The target is a STAS/SEC14 domain-containing protein from Aequorivita.

Target sequence: MISSFTLADNIIGFIVDGPYDEGSVEKIQIEVNNKLEVYDKVSLYIEDTINADISLKAVIKSLPFKIKTGNRFDRVAVVTDRKWLQIVSTLEKLFFNAELRIFPTQQRLDAIQWISH

Starting nanobody, numbered sequentially along the chain: QWQLVESGGGLVQAGGSLRLSCTASGFISDALFAGWYRQTAGNEREWVAFIYDDGETNYADSVKGRFTISRDNAKNTVYLQMNSLKPEDTAVYYCAALTEDGEPSVHWGQGTPVTVSS

Modelled complex:
């Protein structure tokens, strides 16, 4: 299950606590696009839980959207204890203009503070 | 164990062409994603082009229309054809591949230098 929440007007949060597939990616993209109809830039907070089942293909296939939309992101926080997702997120950092930081879940409050700048 | 080896770099005059090769020790068909990146001194690596396992390609705006990425699974190689080279294309070029073998992993080559003279 993917839950969304609003930290501030232009900051969208997502918590992945179940399957993360192409449908999950589409839901995130729709919600991001909806915010971008109102705000010039948005910041993203994305956290997974131990219950998440994350498709690598879904993650990497979202890359063209991230590139196309990259000038519309301010800050992106990825909160995960999954080492492979930390590695993939570090690779994805090379593709867009936003500041992207990766946090372990023990530092989720630091991530929230950083994304709220 | 996966290893990537770049070749084909060198010195070329502006307007010239080079073809970079990236040969994998594993099967390149197992890479979900492969790409080329470049780095100039004092800067972070920037992406140049990438290709998915289904053949879909993407290019940085600065190289669109001049560079072509391709893969040849039979030769276990990813190519970057670089045409109409400019001095600002001067960099060390790295290939990378993302594979899934139990857990996803990213593999980088050691780089091949390209110098474009005016």
């Amino acid at each position: 299950m993917i839950s969304s929440f609003t930290l501030a007007d232009n900051i969208i949060g997502f918590i992945v606590d179940g399957p993360y597939d192409e449908g999950s990616v589409e839901k995130i993209q729709i919600e991001v696009n909806n915010k971008l109809e109102v705000y010039d830039k948005v910041s993203l907070y994305i956290e997974d839980t131990i219950n998440a089942d994350i498709s690598l293909k879904a993650v990497i296939k979202s890359l063209p959207f991230k590139i196309k939309t990259g000038n519309r992101f301010d800050r992106v926080a990825v909160v995960t204890d999954r080492k492979w997702l930390q590695i993939v997120s570090t690779l994805e950092k090379l593709f867009f203009n936003a500041e992207l930081r990766i946090f372990p879940t023990q530092q989720r409050l630091d991530a929230i503070q950083w994304i709220s700048h | 164990q996966w290893q990537l080896v770049e070749s084909g770099g060198g010195l070329v005059q502006a307007g010239g062409s080079l073809r970079l090769s990236c040969t994998a020790s594993g099967f390149i068909s197992d890479a979900l994603f492969a790409g080329w990146y470049r780095q100039t001194a004092g800067n972070e690596r920037e992406w140049v082009a990438f290709i998915y396992d289904d053949g879909e390609t993407n290019y940085a705006d600065s190289v669109k229309g001049r560079f072509t990425i391709s893969r040849d699974n039979a030769k276990n190689t990813v190519y970057l054809q670089m045409n109409s080279l400019k001095p600002e294309d001067t960099a060390v070029y790295y290939c990378a591949a993302l594979t899934e073998d139990g857990e996803p992993s990213v593999h980088w080559g050691q780089g091949t230098p390209v110098t474009v003279s005016s």

None of these binders has been made or assayed, so all structures and outcomes are predictions.

The first variant combines L98V and E100T in the binder's CDR3, where Leu98 rests against target Leu56 and Ile60, and Glu100 against Leu56. Modeling suggests that the binder loses affinity, so the starting design remains the reference, the best design so far. Val98 keeps both partners, but Thr100 only grazes Leu56. Shorter side chains may cover this hydrophobic patch less well, though neither change can be blamed alone.

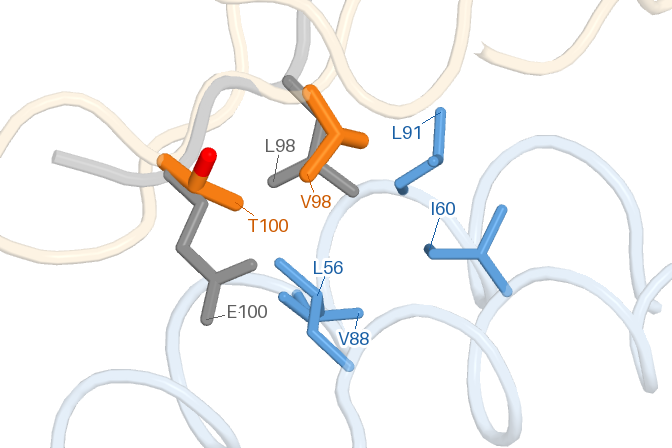
L98V and E100T, with old side chains in gray, new ones in orange, and target Leu56, Ile60, Val88 and Leu91 in blue. These views use one predicted model apiece and draw its polar contacts as dashes; a bond that most other predictions lack is treated as absent in the text.

Y52R and D54S alter CDR2. Binder Tyr52 hydrogen-bonds to the backbone of target Ile60 and touches Ile60, Lys61 and Pro64, while binder Asp54 forms a salt bridge with Lys61. As far as predicted binding goes, the pair is strongly detrimental. No reliable pose emerges. Removing an acid and adding a positive charge beside a target lysine may be unfavorable, as may losing the ring.

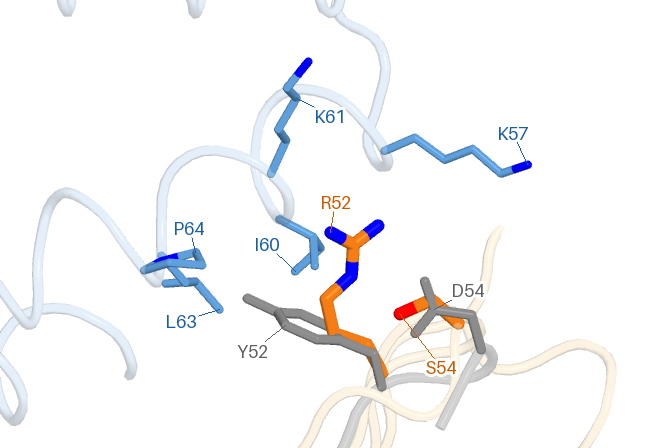
Y52R and D54S beside target Lys57, Ile60, Lys61 and Pro64.

P104V replaces a CDR3 proline that lies against target Leu56 and Trp84. Against the reference, it is predicted to tie on binding, and proline stays. Val104 retains Trp84 but not Leu56, suggesting that another small nonpolar residue can do much the same job.

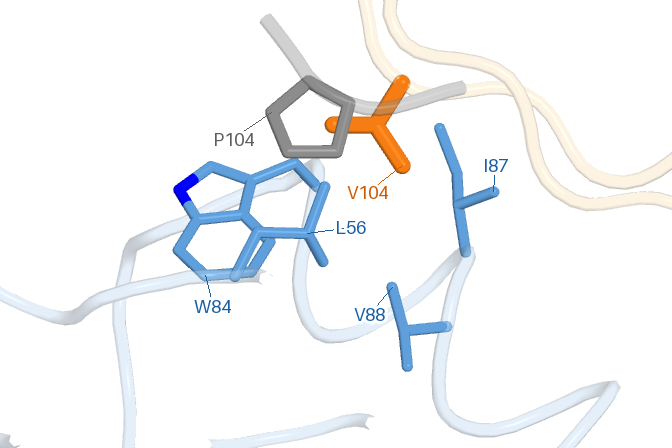
P104V near target Leu56, Trp84, Ile87 and Val88.

L98W puts a double ring in place of the binder leucine that meets target Leu56 and Ile60. Modeling suggests a large loss of affinity. The complex cannot be placed with confidence, so the contacts offer no explanation, but tryptophan may be too bulky for the space.

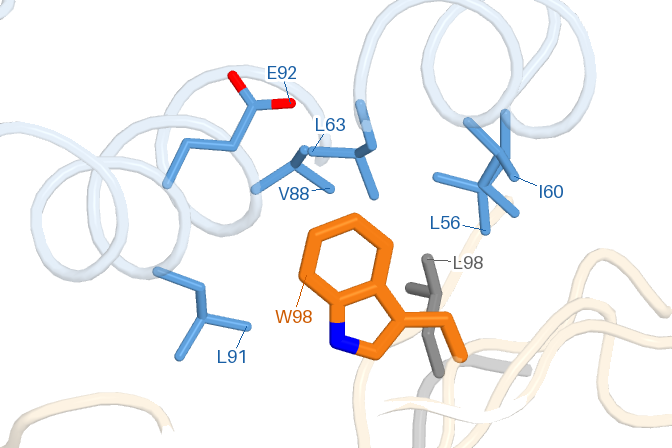
L98W among target Leu56, Ile60, Val88 and Leu91.

N58D and E100G come together. Asn58, in CDR2, only brushes target Pro64, whereas binder Glu100 leans on target Leu56. For binding, the combination is predicted to be very harmful, and its pose is uncertain. A charge near a nonpolar surface could be responsible, as could a looser CDR3 stripped of a side chain.

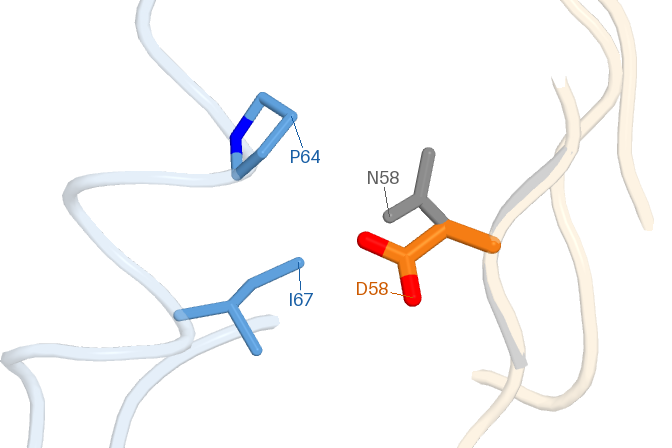
N58D, laid onto the earlier design's pose, with target Pro64 and Ile67.

F33I changes a CDR1 residue whose ring spans target Ile60, Leu63, Leu91 and Phe95. Against the reference, this variant is predicted to lose on binding. Ile33 reaches only Ile60, and the loss plausibly reflects hydrophobic contact given up with nothing gained elsewhere.

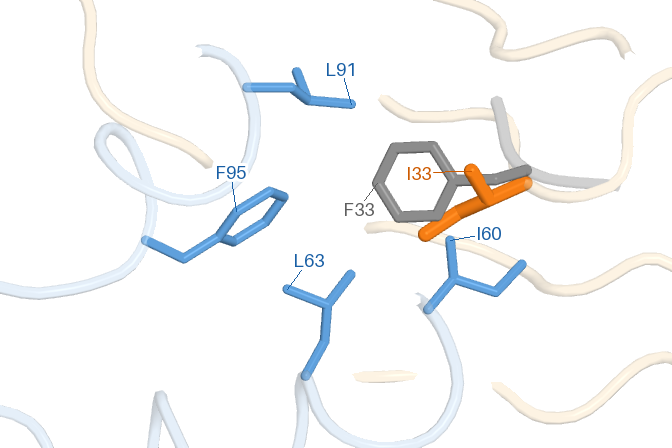
F33I facing target Ile60, Leu63, Leu91 and Phe95.

Y52E and G102D introduce two acids into the binder. Tyr52 sits against target Ile60, Lys61 and Pro64, while Gly102, in CDR3, has no steady partner. In the model, affinity falls sharply, and no dependable pose is found. Losing the tyrosine's packing is again a candidate cause, although the glycine replacement could also disturb its loop.

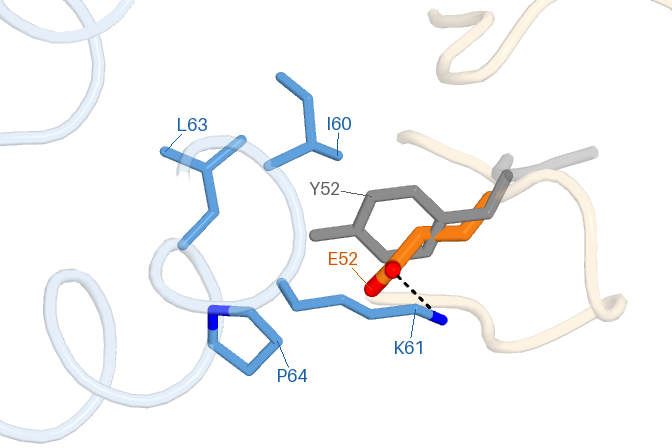
Y52E alongside target Ile60, Lys61, Leu63 and Pro64.

The next variant pairs F33L with N58Y. It replaces the binder ring that touches target Ile60, Leu63, Leu91 and Phe95, and enlarges the binder residue that skims target Pro64. The predicted effect on binding is beneficial, and this variant becomes the reference. Leu33 touches only Leu63, but Tyr58 now packs against Pro64. Binder Leu32 gains target Lys57, binder Leu98 shifts from Ile60 to Leu91, and binder Tyr52 and Glu56 let go of target Lys61. Aromatic rings stack well on proline, which may contribute, but the two changes are not separated.

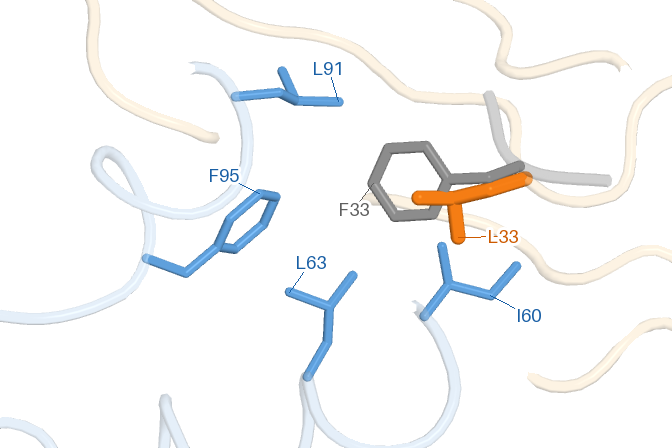
F33L with target Ile60, Leu63, Leu91 and Phe95.

T99D adds a charge at a CDR3 position in marginal contact with target Leu56. The variant is expected to bind about as well as the new reference and is not kept. Asp99 remains just as peripheral, which may be why the change matters little.

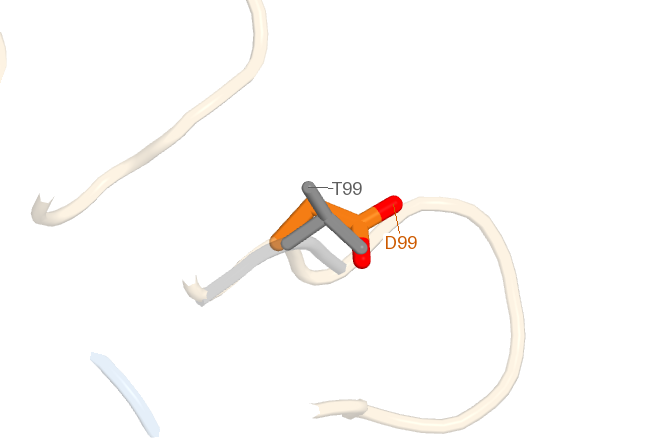
T99D, with no target residue close enough to be drawn.

F50Y adds a hydroxyl to the CDR2 ring that nestles against target Leu63, Ile67 and Phe95. Modeling points to weaker binding. Tyr50 keeps the same partners, so lost contacts do not explain the result. The cost may lie in burying a polar group among nonpolar side chains.

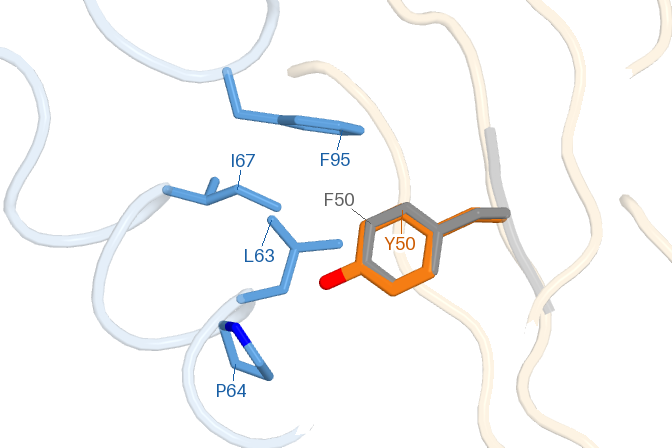
F50Y amid target Leu63, Pro64, Ile67 and Phe95.

Y58I exchanges the binder ring on target Pro64 for a branched aliphatic side chain. As far as computed binding goes, it is neutral, and tyrosine stays. Ile58 contacts target Phe95 instead, and nearby packing shifts: framework Arg45 and Trp47 gain target Leu94, while framework Tyr37 loses target Leu91 and Phe95. The gains and losses may roughly cancel.

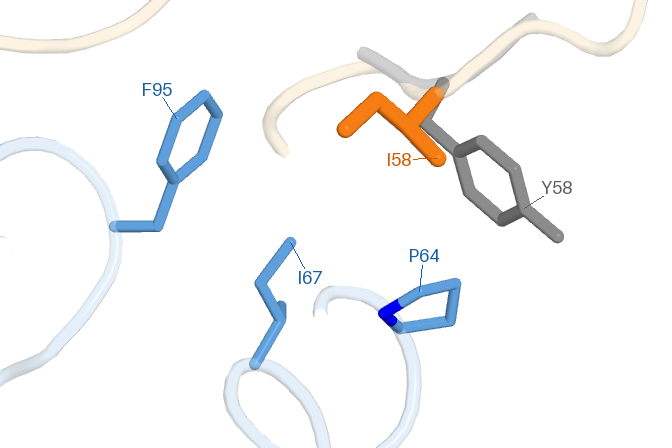
Y58I near target Pro64, Ile67 and Phe95.

E103F replaces a CDR3 glutamate that lies against target Trp84. Against the reference, it is expected to lose on binding. Phe103 finds no steady contact, and binder Leu32 and Leu98 lose target Lys57 and Leu91, respectively, although contacts with target Lys61 return. The flexible glutamate may reach Trp84 in a way that a rigid ring cannot.

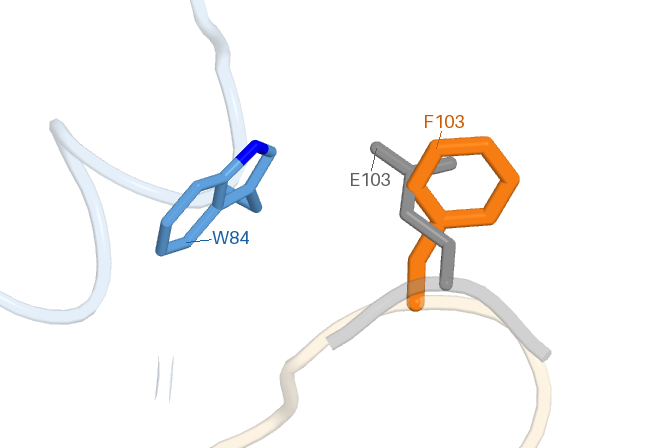
E103F and target Trp84.

Y58F removes only the hydroxyl from the binder tyrosine resting on target Pro64. Modeling suggests that the binder loses much of its affinity. Phe58 still meets Pro64, but binder Tyr52 no longer does, and binder Leu32 and Leu98 part from target Lys57 and Leu91. These shifts do not readily explain so large a loss, and since isoleucine is tolerated here, a hydroxyl cannot be strictly required.

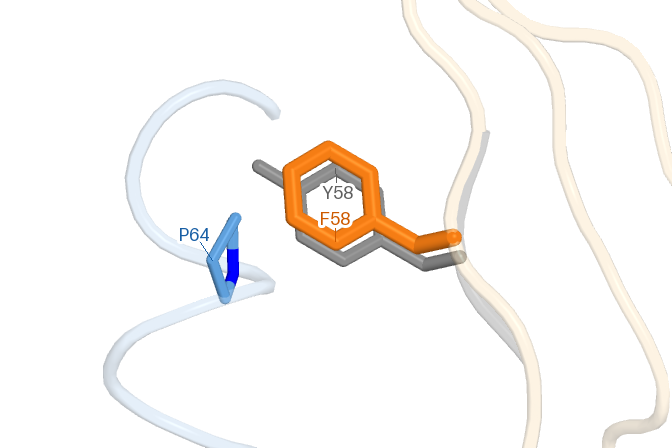
Y58F next to target Pro64.

Y52S and P104N place small polar residues in two binder loops. In the reference, Tyr52 hydrogen-bonds to the backbone of target Ile60 and touches Ile60 and Pro64, while binder Pro104 meets target Leu56 and Trp84. The pair is expected to be severely detrimental to binding. It yields no trustworthy pose, perhaps because nonpolar packing is removed at two sites at once.

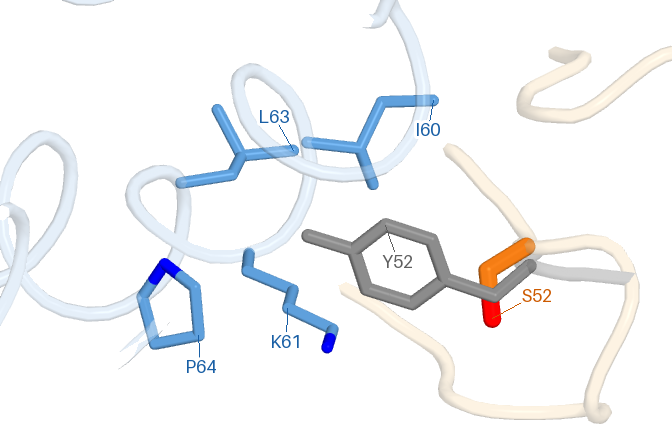
Y52S by target Ile60, Lys61, Leu63 and Pro64.

L98H substitutes an imidazole ring for the CDR3 leucine, which now contacts target Leu56 and Leu91. It is predicted to beat the reference on binding and is carried forward with F33L and N58Y. His98 lies against target Leu56 and Ile60, while a salt bridge between binder Asp53 and target Lys57 disappears. A compact, flat ring may fit this space better than either a branched chain or the much larger tryptophan.

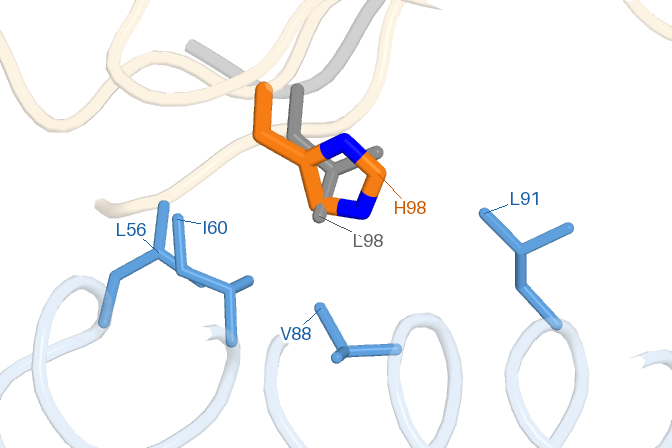
L98H among target Leu56, Ile60, Val88 and Leu91.

E100G, now on its own, removes the side chain of a CDR3 residue that both touches target Leu56 and hydrogen-bonds to its backbone. Modeled affinity drops steeply, and the binder has no well-defined pose. Glycine probably gives up an anchor and makes the loop more flexible. This change could also have sufficed for the earlier loss alongside N58D.

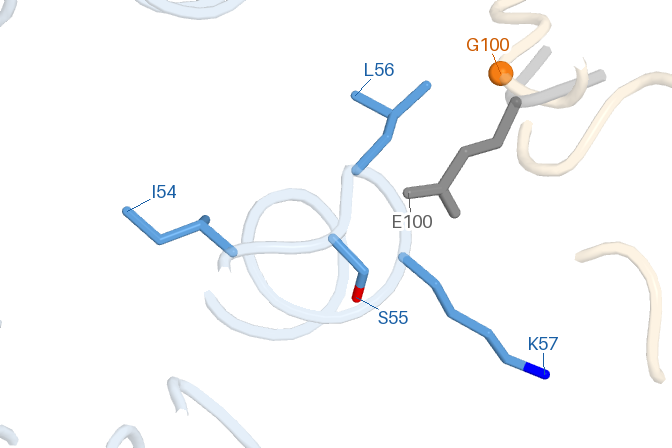
E100G beside target Ile54, Ser55, Leu56 and Lys57.

F50I trades the CDR2 ring on target Leu63, Ile67 and Phe95 for a smaller nonpolar side chain. For binding, the change is predicted to be beneficial, and it joins the reference. Ile50 keeps only Phe95, but binder Tyr58 now also reaches Ile67, and binder Asp54 loses its salt bridge to target Lys61. Isoleucine may leave room for Tyr58 to settle while keeping the site hydrophobic.

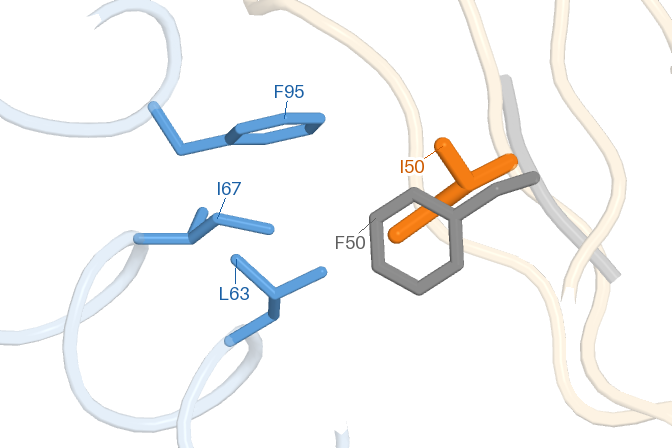
F50I facing target Leu63, Ile67 and Phe95.

The best design overall carries F33L, F50I, N58Y and L98H. It is predicted to bind far better than the starting nanobody, and its interface is modeled with confidence.

Final sequence: QWQLVESGGGLVQAGGSLRLSCTASGFISDALLAGWYRQTAGNEREWVAIIYDDGETYYADSVKGRFTISRDNAKNTVYLQMNSLKPEDTAVYYCAAHTEDGEPSVHWGQGTPVTVSS

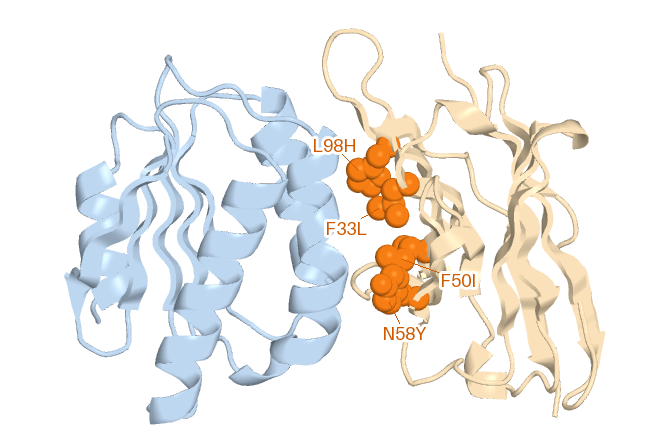
The final complex, with the target in pale blue, the binder in pale orange, and side chains that differ from the start as orange spheres.

The predictions favor a binder that covers the target's hydrophobic helices with side chains of well-matched size. Around target Leu56 and Ile60, they favor a compact ring at binder position 98 and glutamate at 100, which hydrogen-bonds to the Leu56 backbone, supported by binder Leu32 and Leu33. Binder Tyr52 bonds to the Ile60 backbone and seems worth keeping, though it is only ever replaced alongside another change. Across target Pro64, Ile67 and Phe95, the favored binder pairing is isoleucine at 50 with tyrosine at 58. Framework Tyr37, Glu44, Trp47 and Trp108 together cover target Leu91, Leu94 and Phe95, while CDR3 Glu103, Pro104 and Val106 cover target Trp84 and Ile87.

On the binder, the predictions disfavor tryptophan at 98, glycine at 100, tyrosine at 50, isoleucine at 33, and phenylalanine at 58 or 103. Salt bridges to target Lys57 and Lys61 disappear in variants with better predicted binding, so the fit against the nonpolar surface appears to matter more than pairing those charges.